Target sequence, adenosylcobinamide kinase from Oscillospiraceae: MALLCGPSGSGKSLLAETLAQRWGNDKLYVATMEPFGDEAVQRIRRHRQQRQHKGFLSVDRYTDIGALHTHGCDTVLLECMGNLLANELYAPGGAGDRADTYILQGITALYERCTHLIVVTNEVGASADEYSSETWHYIELLGRINCLLARQSDLVAEVICGVPHFLRGEALW

Starting binder sequence, a nanobody (VHH): QVQLVESGGGLVQAGGSLRLSCAASGSIYGVISMGWYRQAPGKQRELVAAIFRGGKIKYADSVKGRFTLSRDNAKNTVYLQMNSLKPEDTAVYYCNVFIDGQYWGQGTQVTVSS

Computed backbone of the complex, before any changes:
Amino acid sequence: MALLCGPSGSGKSLLAETLAQRWGNDKLYVATMEPFGDEAVQRIRRHRQQRQHKGFLSVDRYTDIGALHTHGCDTVLLECMGNLLANELYAPGGAGDRADTYILQGITALYERCTHLIVVTNEVGASADEYSSETWHYIELLGRINCLLARQSDLVAEVICGVPHFLRGEALW
Amino acid sequence: QVQLVESGGGLVQAGGSLRLSCAASGSIYGVISMGWYRQAPGKQRELVAAIFRGGKIKYADSVKGRFTLSRDNAKNTVYLQMNSLKPEDTAVYYCNVFIDGQYWGQGTQVTVSS
């Protein structure tokens, strides 16, 4: 299993796709972001076409990752944990207050059904800003999920300006 | 980069109404929440209202029933309809977007005269 962490726009998505191409033959890309507006829909369509040329089958999954059908793919790229957590916490069909436990159980179940699991996640940096209690709850849960997934991952990298900084498993790259 | 453009503040008599708007642009994919905070002179900034992914809305107790937050997804714009305004609602109102951190507008002044 691999965990790639970084801020939005860090290049982590491209590096995750590259890792999946190196590791796997039959690759499933799992999109967890539900689009808003026409621009977002067009962006998602372009990215799906680009991934198809790289040999990815693409699916949308906003919640309940443990029940995901892998479609016979040996490699699953989950993009991204930040959106999956937001959906589980806040969407009508989500797990609510049990979102972190539900996601971690779901990742375990998903990983039992594929050879390679690559998880893209967000790093939420320390801030002096005051957040709402709901936003603090999201930040705390994302941090907990990231730490537990990092302990279970063979490859862990932080992506900065398109460059991977390997915390573990560089030999697996 | 996230850009927030606020409008709709001003001076209003107690019992009156105002509508604030905030248009978000730039790198706004994956927004977790959008909304409004306010800061009165000598006080800490406080949440007024926020809409979360999936449409869940949180209001501060002091504004519940008087203020209504709404979102236009096509325009990435949130609106705060403020009714039955009181002098204690006088503050600078800041648009807020949370993605991978907090992004703030420059603020718009709301003044409620008695």

The site spans helices and loops around target residues S8, A40, N83 to P92 and E130 to I139. Numbering is sequential along each chain, not by an antibody scheme. Every structure and outcome here comes from computation rather than an assay.

At the start, the binder's CDR1 sets Y29 against target A40 and R43, with a hydrogen bond to E39, and I32 against A86, Y90 and Y138. In CDR2, F52 rests on target Y90 and E134, R53 meets N83 and A86, and K58 forms a salt bridge with E134. In CDR3, F98 lies against target Y131, T135, Y138 and I139, while D100 and Q102 hydrogen bond to the target backbone at S8 and E130, respectively.

Each trial mutates the binder's parent sequence, meaning the best design so far, and is compared with it.

## Trial 1

S33P, F98V and D100T leave computed binding about level, and the parent sequence stays. The nanobody docks differently, with P33 against target D154 and L172, T100 against L172, and the contacts of F98 gone. A similar outcome can therefore hide a different interface, and says little about whether the original site accepts these mutations.

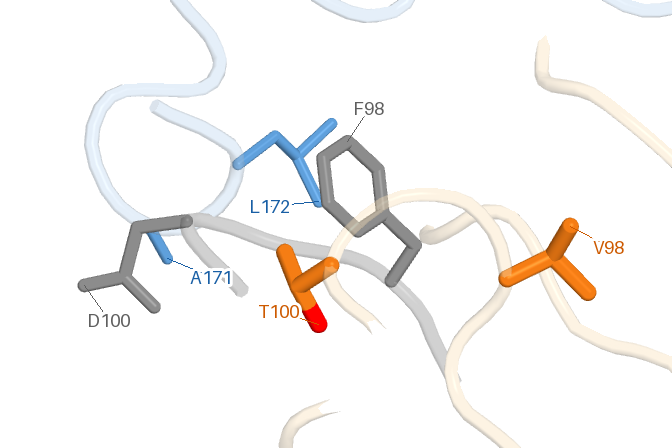
D100T and F98V near target A171 and L172, with the old binder laid onto the new pose, old side chains gray, new ones orange and target residues blue. Each close-up shows one of several predicted models, with close polar atoms joined by dashes; the text follows the consensus of the predictions, so the two can differ.

## Trial 2

S33A, F52V and R53G bring a large predicted loss. The variant cannot be placed reliably, so only the old contacts offer clues. All three side chains shrink, which probably thins the packing on target Y90 and E134, and glycine cannot supply arginine's hydrogen bond to N83.

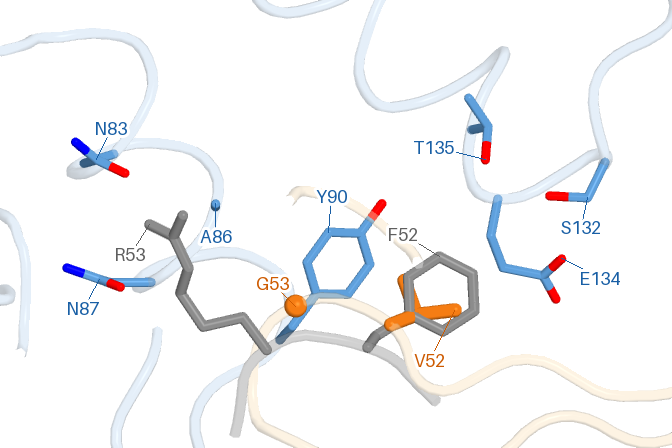
R53G and F52V laid onto the parent's pose, near target N83, A86, Y90 and E134.

## Trial 3

With F52L, R53G and Q102E, computed binding drops sharply. Again no dependable pose emerges. Leucine keeps binder position 52 hydrophobic but lacks the flat ring that lay against target Y90, a possible cost that cannot be separated from the other mutations.

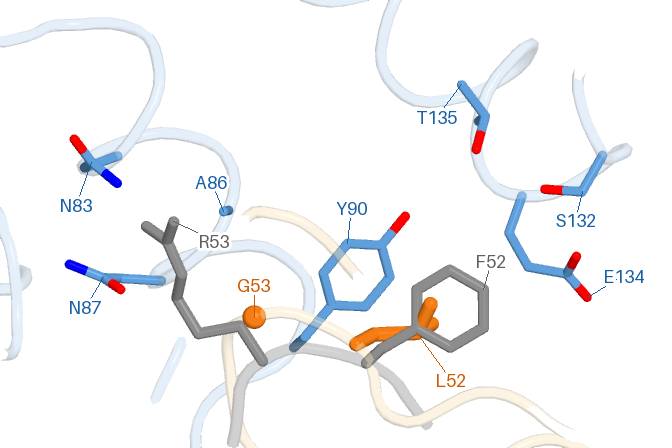
R53G and F52L near target N83, A86, Y90 and E134.

## Trial 4

F52L, R53I and D100F come out behind in the prediction. The new contacts are uncertain. Besides losing the F52 ring, the binder trades two polar side chains for hydrophobic ones, which may leave target N83 and the S8 backbone without hydrogen bond partners.

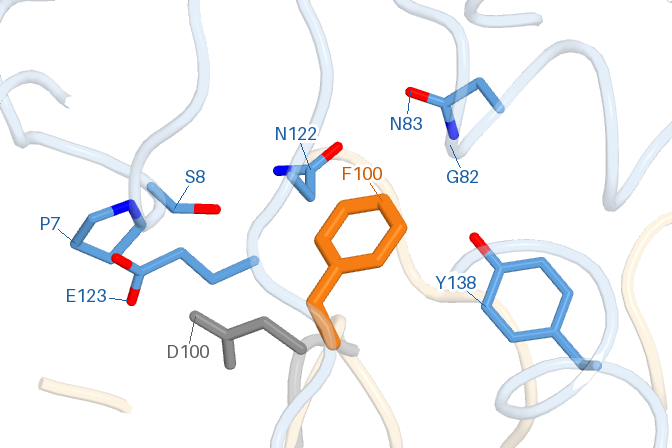
D100F among target P7, S8, N83 and N122.

## Trial 5

The predicted result of S33T, F52W and D100H is a large loss, with no trustworthy placement. Tryptophan is aromatic but may be too bulky beside target Y90 and E134, and histidine may not reproduce aspartate's bond to S8.

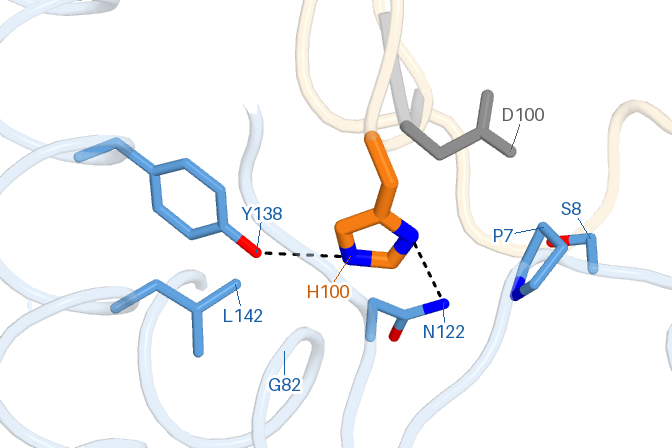
D100H near target P7, S8, N122 and Y138.

## Trial 6

Y29F, S33N and D100Y send computed binding far down, and the pose is unresolved. Phenylalanine lacks the hydroxyl for bonding to target E39, while tyrosine puts a large ring where a small acid met the S8 backbone. Either could matter, as could the asparagine.

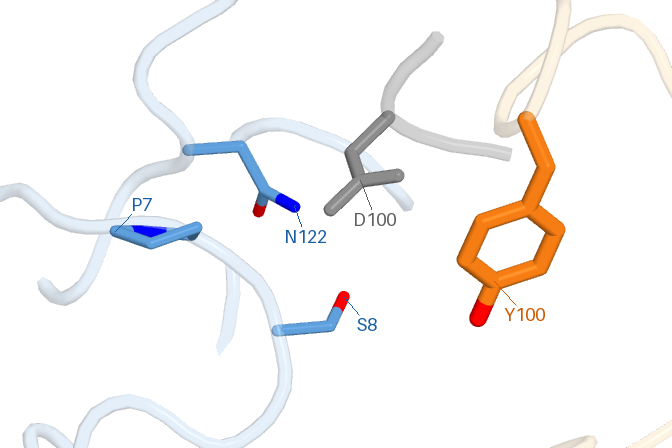
D100Y laid onto the parent's pose, beside target P7, S8 and N122.

## Trial 7

Y29Q, F98N and D100E fall far behind in the prediction. No reliable complex is available to inspect, but two rings that packed on the target become smaller amides. Asparagine seems a particularly poor match for the hydrophobic surface of target Y138 and I139.

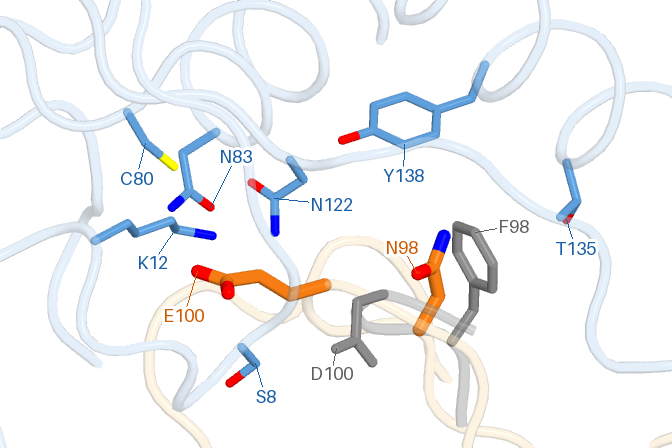
D100E and F98N near target S8, N122, T135 and Y138.

## Trial 8

R53G, G54P and Q102E come out roughly even in the prediction, so the starting design remains the parent sequence. G53 gives up the contacts with target N83 and A86, and E102 keeps Y131 but loses the bond to E130. New packing may compensate: binder P54 meets target A91, and binder K56 meets Y90.

Trial 3 shares R53G and Q102E, so the contrast suggests that F52L is costly, that G54P helps, or both.

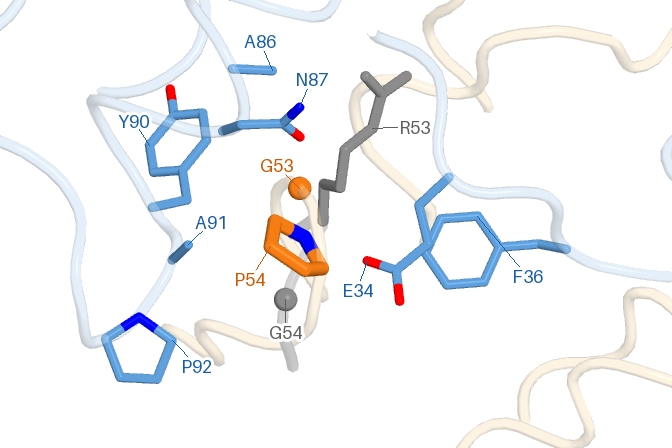
R53G and G54P near target A86, Y90, A91 and P92.

## Trial 9

Y29F, S33I and Q102E yield a large predicted gain, and all three enter the parent sequence. The pose shifts. Where binder S33 only grazed target T135, I33 packs against Y90, E134 and T135, plausibly filling space that serine left empty. F29 loses the bond to target E39 and rests on M33 and A40.

Binder E102 now hydrogen bonds to target T135 and to both the side chain and backbone of S132, a good match for a carboxylate that can accept several bonds. Binder Y37 also bonds to target S132 and S133. No mutation earns the credit alone: Y29F and Q102E both appear earlier without a gain, so their context seems to matter.

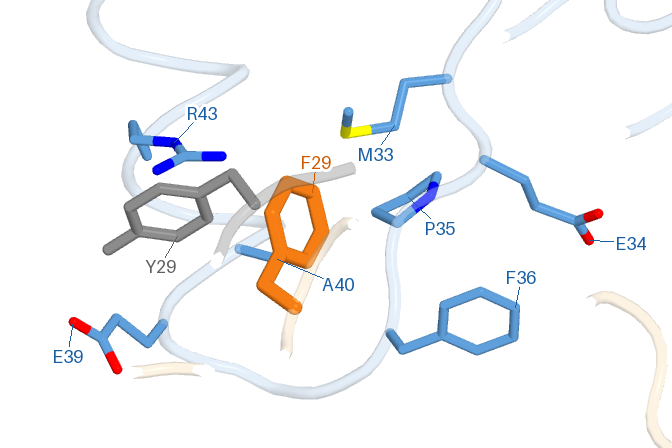
Y29F near target M33, E39, A40 and R43.

## Trial 10

After G30V, I33H and R53Y, computed binding falls steeply. The pose is too uncertain to read. Polar histidine may fit poorly where isoleucine packed against target Y90, and the added bulk at binder position 30 may crowd target M33.

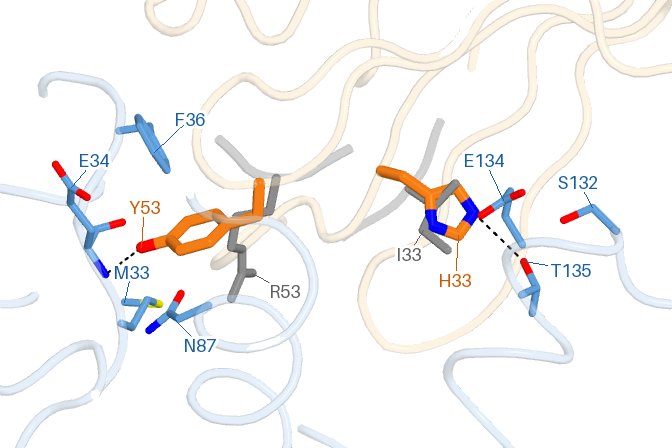
R53Y and I33H near target F36, N87, E134 and T135.

## Trial 11

R53L, G54I and F98H produce a large predicted loss, without a settled pose. Leucine's side chain cannot bond to target N83, and histidine offers Y138 and I139 a more polar ring. Replacing glycine with isoleucine may also strain CDR2, although proline is tolerated there in trial 8.

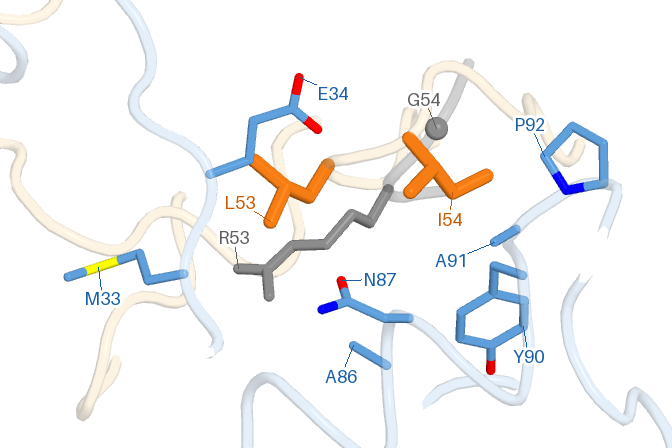
R53L and G54I near target A86, N87, Y90 and P92.

## Trial 12

R53K, D100E and E102N end up far behind in the prediction. In a shifted pose, K53 trades target N83 and A86 for F36 and N87, and E100 adds contacts with P7 and N122. However, the shorter, neutral N102 retains only target Y131, and binder Y37 reverts to its bond with the S132 backbone. Losing the network around target S132 and T135 probably outweighs the additions.

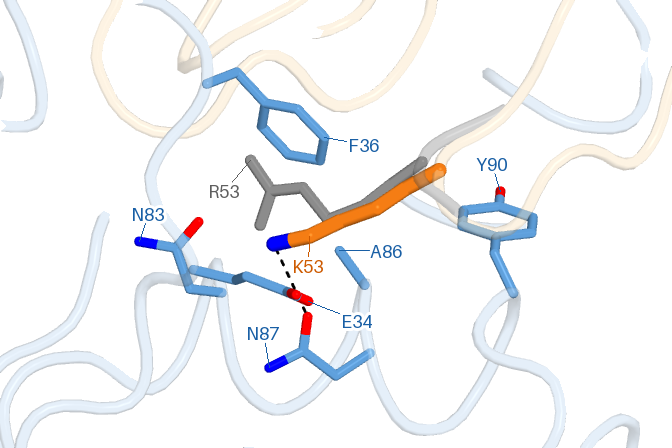
R53K near target F36, N83, A86 and N87.

## Trial 13

F29W, R53M and F98S lower computed binding greatly and leave the placement in doubt. Serine is likely too small to cover target T135, Y138 and I139. Methionine gives up arginine's hydrogen bond donors, and tryptophan may crowd target M33 and A40.

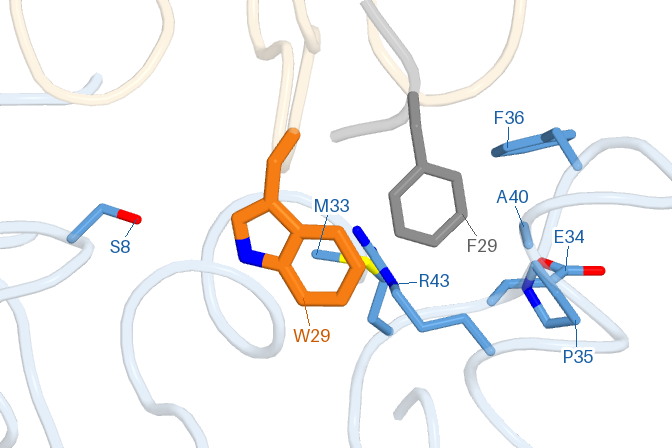
F29W laid onto the parent's pose, near target M33, F36, A40 and R43.

## Trial 14

For G30W, F52L and F98Y, the predicted loss is large. Without a credible pose, the cause stays open. Tryptophan adds considerable bulk near target M33, leucine again removes the ring beside Y90, and tyrosine may bring an unpartnered hydroxyl toward Y138 and I139.

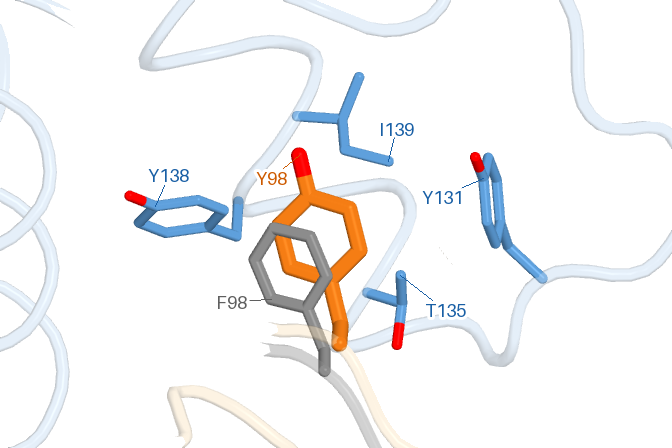
F98Y near target Y131, T135, Y138 and I139.

## Trial 15

I28L, D100E and G101R come out ahead in the prediction and are carried forward. One carbon longer than aspartate, E100 holds target S8 while reaching N122 for another hydrogen bond. That bond also appears in trial 12, but here binder R53 and E102 are retained. L28 and R101 make no consistent contact with the target, so the contacts do not explain any part they play.

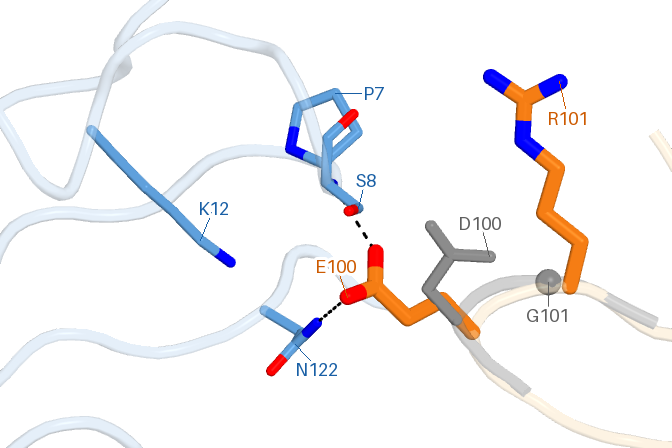
D100E and G101R near target P7, S8, K12 and N122.

## What the predictions favor

The best design comes from trial 15 and carries I28L, Y29F, S33I, D100E, G101R and Q102E. It stands far ahead of the start in the prediction, with moderate confidence in its modelled interface.

Final sequence: QVQLVESGGGLVQAGGSLRLSCAASGSLFGVIIMGWYRQAPGKQRELVAAIFRGGKIKYADSVKGRFTLSRDNAKNTVYLQMNSLKPEDTAVYYCNVFIEREYWGQGTQVTVSS

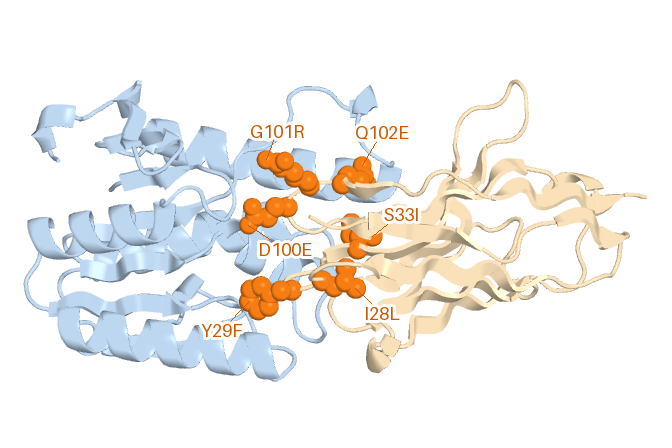
The final complex, with the target pale blue, the binder pale orange and side chains that differ from the start as orange spheres.

Because mutations come in groups, each positional preference is an inference. The predictions favor a hydrophobic center: binder I32, I33 and F52 around target Y90, and F98 against T135, Y138 and I139. Binder F29 adds a ring against target M33, A40 and R43.

Around that center, they favor polar side chains with enough reach. Binder E100 bonds to target S8 and N122, E102 to S132 and T135, and R53 to N83 and N87, while K58 pairs with E134. The framework contributes Y37 and W104 at target S132, and L47 at E134.

They argue against replacing binder F52, placing polar side chains at 98 or rings at 100, and shortening and neutralizing E102. R53 is best kept too, though one combination does without it at no clear predicted cost.